Biochemist: The binder covers a stretch of strands and loops on a CENP-V/GFA domain-containing protein, including its C-terminal tail.

The target is: MTNVYAGGCACGAVRYEIKGEPAVMLDCQCRQCQRDSGTGHQSHLTFVAAEVKVDGEVSHWATTGDGGTVKRRAFCPTCGSSMHMTFPAMPDVFIVTPASLDDPSRYKPQLVSWTAAGQAWDHLDPAVPTFEKMPPR

The starting minibinder is: GLLLDDDDDDDDDMLDLLIYLVRILDDPEAYREFIRSFDPDVSEEEVERIRRTMRPKLVRLVRRYRARRRRAAQ

A model of the two together, with the target as the first chain:
Amino acid sequence: MTNVYAGGCACGAVRYEIKGEPAVMLDCQCRQCQRDSGTGHQSHLTFVAAEVKVDGEVSHWATTGDGGTVKRRAFCPTCGSSMHMTFPAMPDVFIVTPASLDDPSRYKPQLVSWTAAGQAWDHLDPAVPTFEKMPPR
Amino acid sequence: GLLLDDDDDDDDDMLDLLIYLVRILDDPEAYREFIRSFDPDVSEEEVERIRRTMRPKLVRLVRRYRARRRRAAQ
Repeated sequence: MTNVYAGGCACGAVRYEIKGEPAVMLDCQCRQCQRDSGTGHQSHLTFVAAEVKVDGEVSHWATTGDGGTVKRRAFCPTCGSSMHMTFPAMPDVFIVTPASLDDPSRYKPQLVSWTAAGQAWDHLDPAVPTFEKMPPR
Repeated sequence: GLLLDDDDDDDDDMLDLLIYLVRILDDPEAYREFIRSFDPDVSEEEVERIRRTMRPKLVRLVRRYRARRRRAAQ
């Protein structure tokens, strides 16, 4: 296991480095993740209480759930690349996309969430456990 | 959320995920398989080291998030 993950946007203006192990790697098929990624799911490496450094100027856009939870989705204002997501209510959580990693092959999904919203054309590895929404408590 | 999107209650999604991960951590066989999905060659010693490091991080976050939810409900 390596404990350093580095990546950035397509044009190089934004770079990040994360020291720590991901808590989980998951594919989410919810509608918000579909729209943000431009396909049937968004892939996430989720870090908790990891050391995070981001260099460069990022732009954010935010969504708010019905209960008031804010998600901030970061993208490069120069090239448009989606890179990471944060939660103001839980600042210890930092999520990156594997497409933004310097080595995307490090991404190995462990579960699929929100298959209830999944599109018929979005074919994911059937050996990976799936949940209609989030895994039950 | 979106108009007509009453099913998309994402206030609990992160909490559900964190609680699920704590359950995985507390099942040694499941956690071994969970970590080996990242690196199938990882040693048993390294798996235990990662579990010991990760568990307090996840538990603290679950506790903080539940406390925030209780205050918001008052």

How do they meet?

Structural biologist: Binder helix 1 lies against target L26, M134 and R137, helix 2 against M25 and Q110, and helix 3 against E21, V48 and M90. Every structure and effect on binding here is a computed prediction, not a measurement. Each trial is compared with the parent, the best design so far.

Biochemist: What does the first swap, F34Y in helix 2, do?

Structural biologist: It scores below the parent. F34 rests on target V24 and Q110, with a backbone hydrogen bond to Q110. Tyrosine keeps only the Q110 packing, the binder shifts, and its S37 also loses a hydrogen bond to Q110. The added hydroxyl may be hard to accommodate.

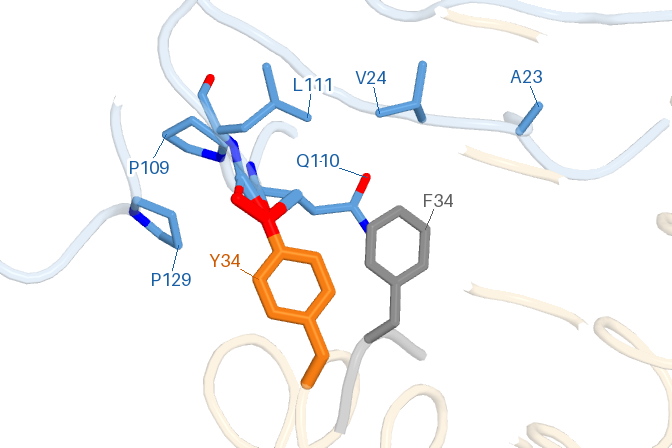
F34Y, with the old side chain gray, the new one orange, and target residues including V24 and Q110 blue. Dashes in these pictures mark polar contacts in a single prediction; the text goes by what most predictions agree on, which may be fewer bonds.

Biochemist: And R23F, in helix 1?

Structural biologist: That is computed to be strongly unfavorable. The arginine hydrogen-bonds to the backbone of target P136 and R137, which a phenyl ring cannot do. The variant has no reliable placement, suggesting that those bonds anchor the target's tail.

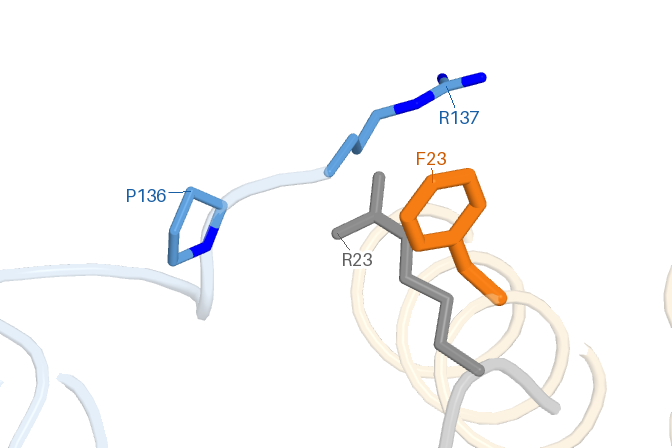
R23F beside target P136 and R137.

Biochemist: What about R32K with R68E?

Structural biologist: The pair scores level with the parent. Position 32 makes no lasting contact either way, and E68 only grazes target A89, where R68 packed. That contact appears to matter little.

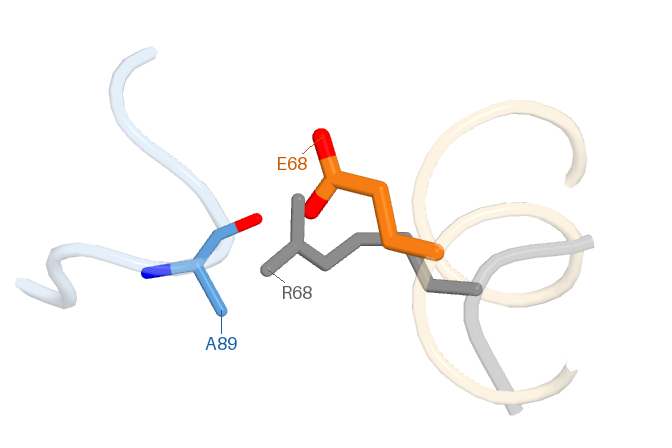
R68E beside target A89.

Biochemist: How does D7Q, in the N-terminal loop, fare?

Structural biologist: It is computed to be neutral. Aspartate brushes target K133 and glutamine brushes C30 and W114, so neither is much engaged.

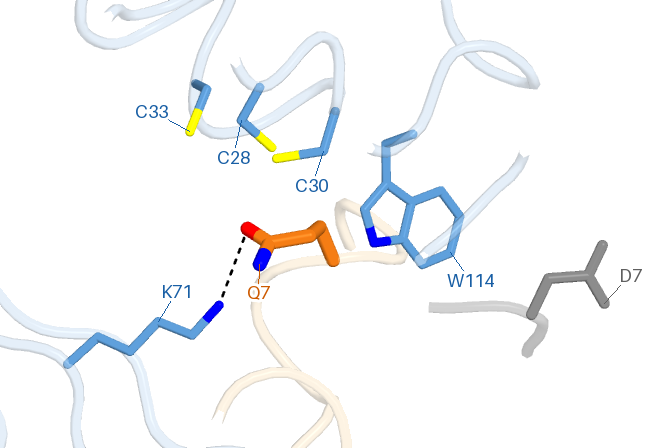
D7Q near target C30 and W114, with the old binder laid onto the new pose.

Biochemist: And F38I, in helix 2?

Structural biologist: It scores above the parent and is carried forward. Isoleucine meets the same target residues, M25 and Q110, while binder S37 loses its hydrogen bond to Q110. A smaller, branched side chain may fit more easily, but the contacts don't explain the gain.

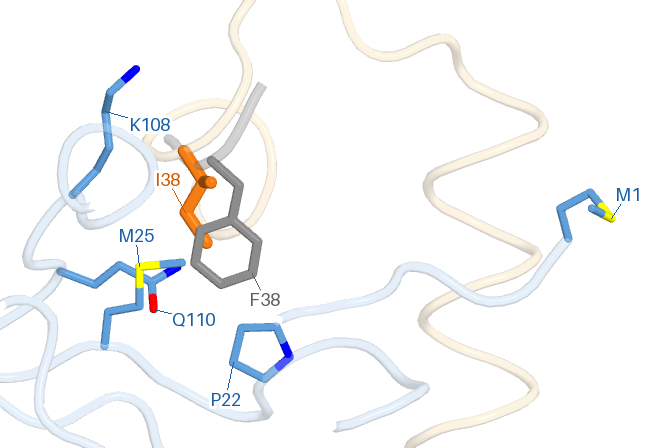
F38I among target P22, M25, K108 and Q110.

Biochemist: What happens with D5L, L17I and Y65I together?

Structural biologist: They are computed to be favorable, and all three enter the parent. In helix 1, I17 keeps leucine's contacts with target L26 and M134 and adds L111 and P135, all nonpolar. In helix 3, I65 rests on target M90 as tyrosine did. L5 has no steady partner. No single swap can take the credit.

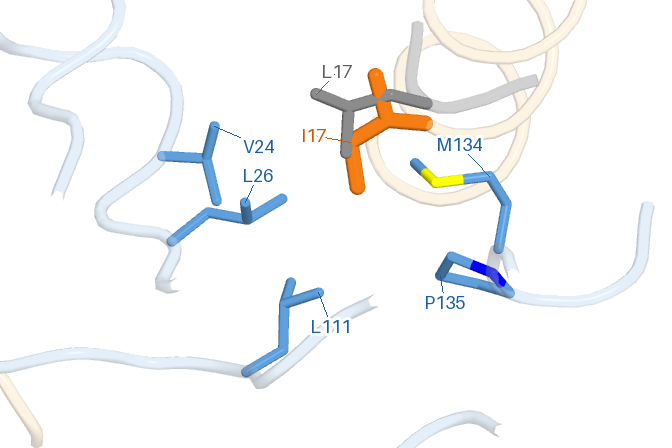
L17I among target L26, L111, M134 and P135.

Biochemist: What of M14V and D16E, both in helix 1?

Structural biologist: They score far below the parent. V14 still touches target F87 and M90, but E16 loses aspartate's salt bridge to target R137 and scarcely reaches M134. Binder L15 and R23 also lose contacts with that tail. A loosened tail is a plausible cause, though the swaps aren't separated.

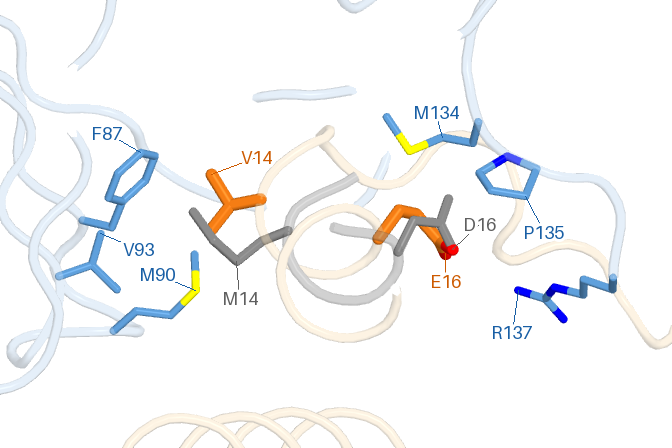
M14V and D16E with target F87, M90, M134 and R137.

Biochemist: And I65F?

Structural biologist: It is computed to be unfavorable. The ring keeps target M90 and adds A89, but binder D11 loses target T69, which bonds to binder D12 instead, and D16 stops packing against target R137. Extra bulk here may disturb helix 1.

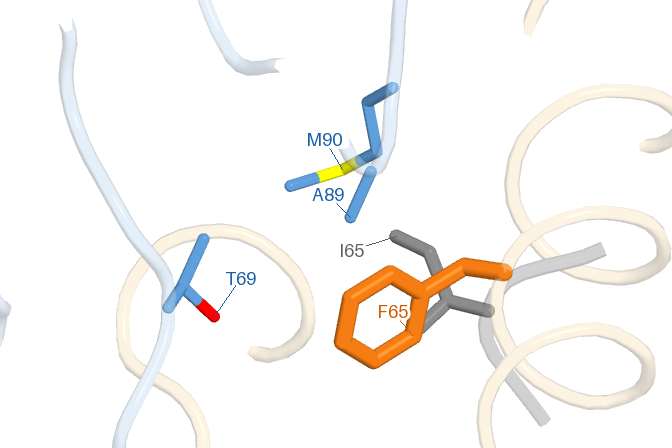
I65F near target T69, A89 and M90.

Biochemist: How about D12Q, M14Y and L61V?

Structural biologist: This trial scores below the parent. Q12 gains target C28 and M134, Y14 adds hydrogen bonds to target H44 and T46, and V61 trades target M90 and V93 for D92. The binder shifts, losing hydrogen bonds to target T69 and W114. The new contacts seemingly fail to repay the old ones.

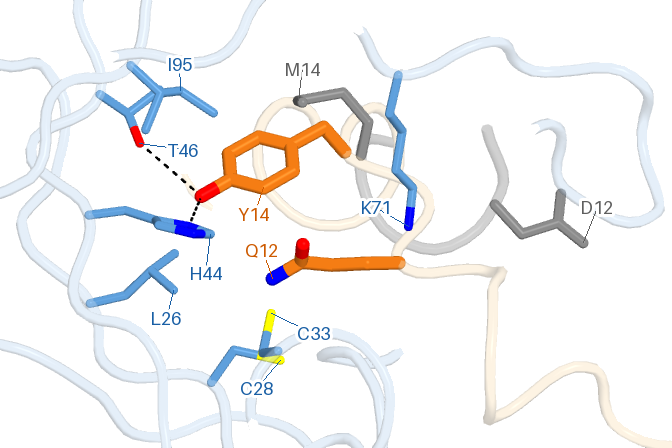
M14Y and D12Q with target L26, C28, H44 and T46.

Biochemist: What do D7I, L15Y and K57Y give?

Structural biologist: A design that scores far below the parent. Before the swaps, D7 skims target W114, L15 leans on target R137, and K57 in helix 3 lies against target V48 and A49. Afterward no dependable complex is predicted, so the culprit is unclear.

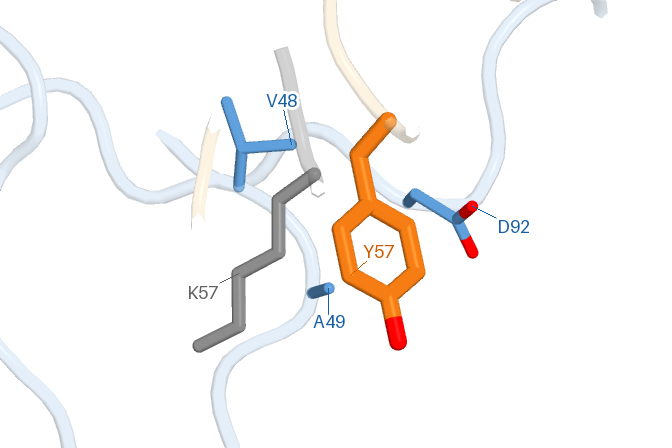
K57Y near target V48, A49 and D92.

Biochemist: And D7P, D13P and I65Y?

Structural biologist: The set is computed to be unfavorable. P13 keeps target M134 but loses aspartate's hydrogen bond to W114, and proline may strain helix 1. The binder moves, and Y65 bonds to target T69 while binder D11 lets go of it. P7 has no stable contact. Any of the three could contribute.

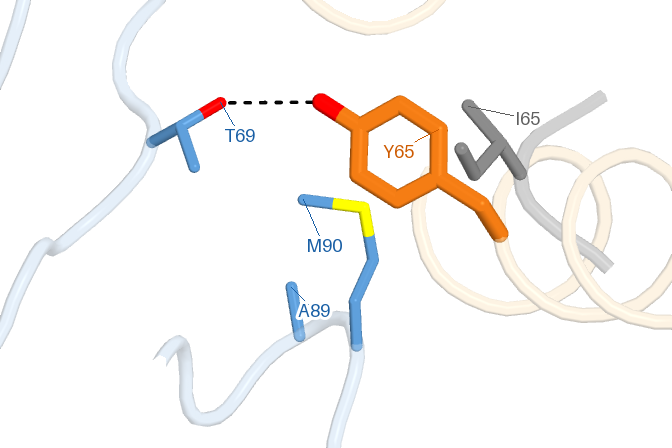
I65Y near target T69, A89 and M90.

Biochemist: What does I17K do?

Structural biologist: It scores far below the parent, with no trustworthy pose. Isoleucine sits among target L26, L111, M134 and P135, where lysine would probably bury a charge without a partner.

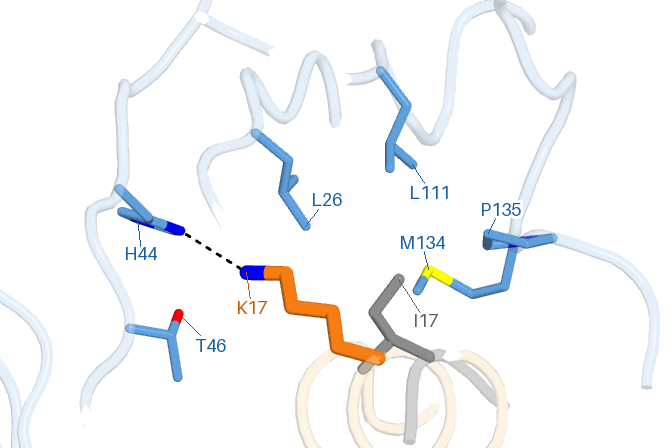
I17K among target L26, L111, M134 and P135.

Biochemist: How do F34Q and L61N fare?

Structural biologist: Together they are computed to be strongly unfavorable. Q34 gives up phenylalanine's packing against target V24 and only grazes Q110. L61 covered target V48, M90 and V93, whereas asparagine makes just glancing contacts, and the binder shifts. Both swaps put amides in place of hydrophobic groups, which likely costs nonpolar burial.

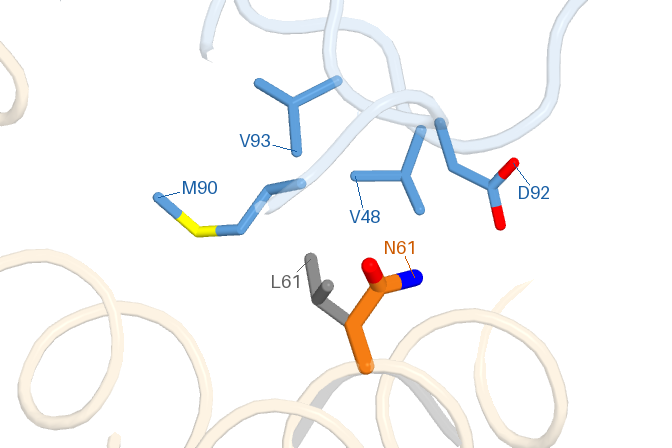
L61N with target V48, M90, D92 and V93.

Biochemist: And Y20Q, in helix 1?

Structural biologist: Glutamine scores far below tyrosine. The ring lies against target F131 and P135, and without it the binder cannot be placed with confidence. A broad aromatic face presumably suits those rings better than a flexible amide.

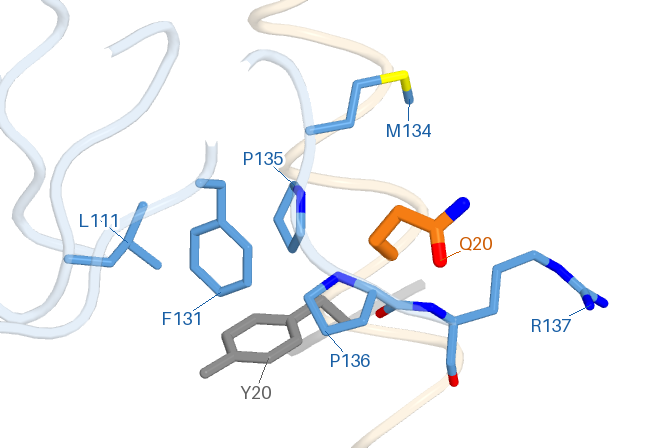
Y20Q near target L111, F131 and P135.

Biochemist: What about K57M?

Structural biologist: That swap is computed to be strongly unfavorable. Methionine touches target V48 and A49 just as lysine does, so the local contacts don't explain it. Farther away, binder D11, L15 and I17 lose packing against target T69, R137 and L111, respectively.

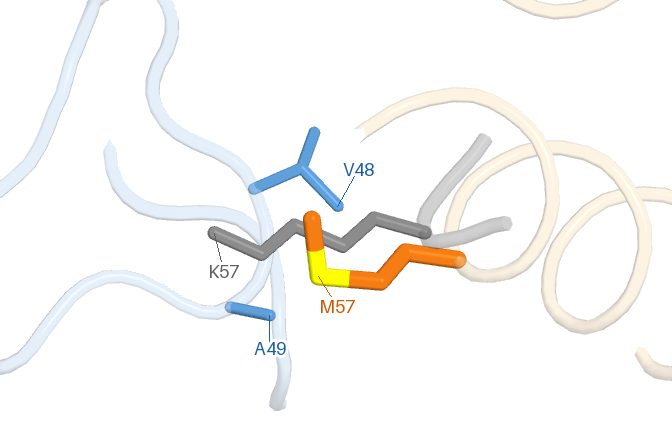
K57M beside target V48 and A49.

Biochemist: And E46R with M54K, in helix 3?

Structural biologist: They score far below the parent, and no convincing pose emerges. E46 sits near the like charge of target E21, so arginine might seem helpful. But M54 packs against target E21 and A23, and a charge there may spoil that fit. The pair leaves the cause open.

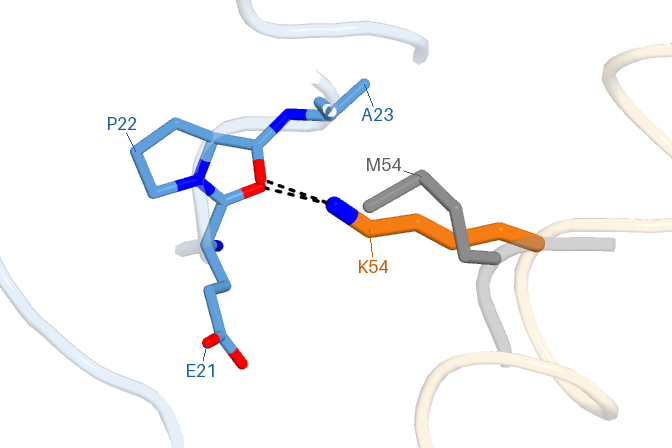
M54K near target E21, P22 and A23.

Biochemist: What comes of I35F in helix 2 and D39R in the following loop?

Structural biologist: They score above the parent, and both are kept. Neither old residue had a steady contact. Now F35 lies against target E21, while R39 forms a salt bridge with it and touches target N3. Binder E46 no longer crowds that acid, and binder I38 and L58 gain target P22 and A23. Added packing and charge pairing may both help.

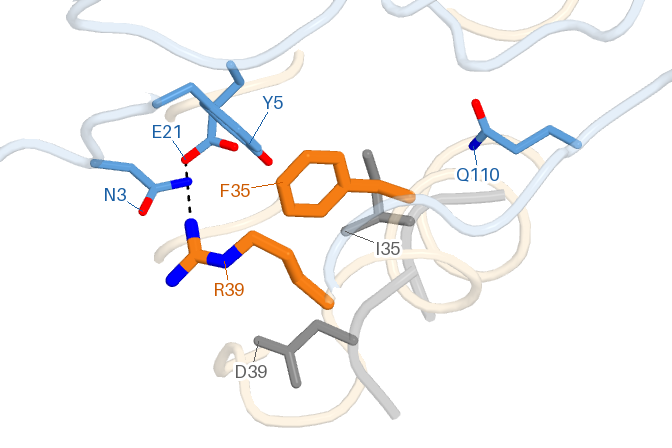
I35F and D39R with target N3, Y5 and E21.

Biochemist: How does D10A, in helix 1, compare?

Structural biologist: It scores about the same, so D10 stays. Alanine keeps target T69 but loses the salt bridge to K71. Binder D12 gains one with target R137, which may compensate.

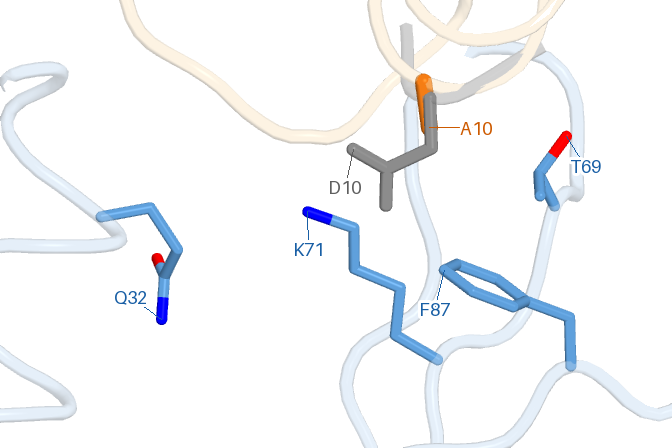
D10A near target T69 and K71.

Biochemist: And I17L with E33A?

Structural biologist: They are computed to be neutral and are not kept. Leucine holds target L26 and M134 but drops L111 and P135, while position 33 has no steady contact either way. Isoleucine's extra contacts therefore may not account for the earlier gain that included L17I.

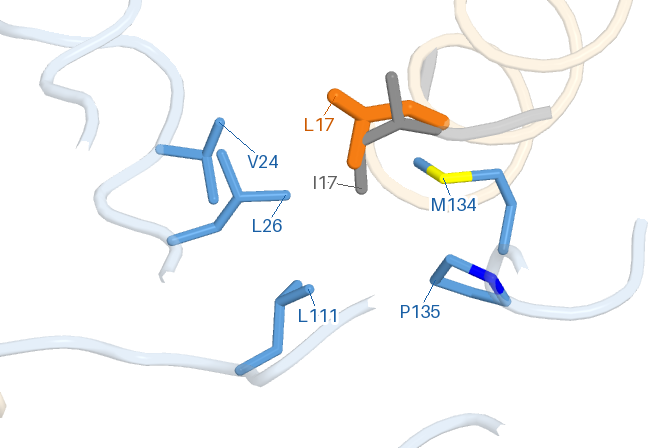
I17L among target L26, L111, M134 and P135.

Biochemist: Which design is best overall?

Structural biologist: The one carrying D5L, L17I, I35F, F38I, D39R and Y65I. It scores far above the start, with a confidently predicted interface.

Its sequence is: GLLLLDDDDDDDDMLDILIYLVRILDDPEAYREFFRSIRPDVSEEEVERIRRTMRPKLVRLVRRIRARRRRAAQ

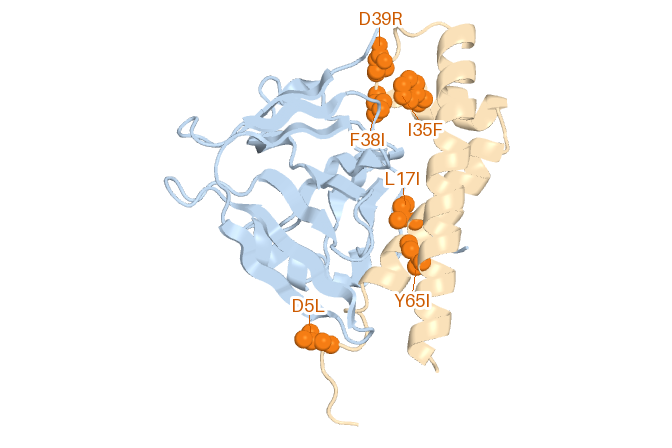
The final complex, with the target pale blue, the binder pale orange, and side chains that differ from the start as orange spheres.

Biochemist: So what does this target want from a binder?

Structural biologist: The predictions favor a hydrophobic center: isoleucine or leucine at binder 17 against target L26 and M134, and tyrosine at 20 against target F131 and P135. They prefer phenylalanine at 34, isoleucine over phenylalanine at 38 and 65, and lysine at 57. Grouped swaps suggest, less firmly, keeping M14, M54 and L61.

Around that center, they favor arginine at 23 for the backbone of the target's tail, F35 together with R39 at target E21, and possibly aspartates at 13 and 16. They argue against a charge at 17, an amide in place of the ring at 20, and swaps that add contacts while displacing the binder from those it already makes.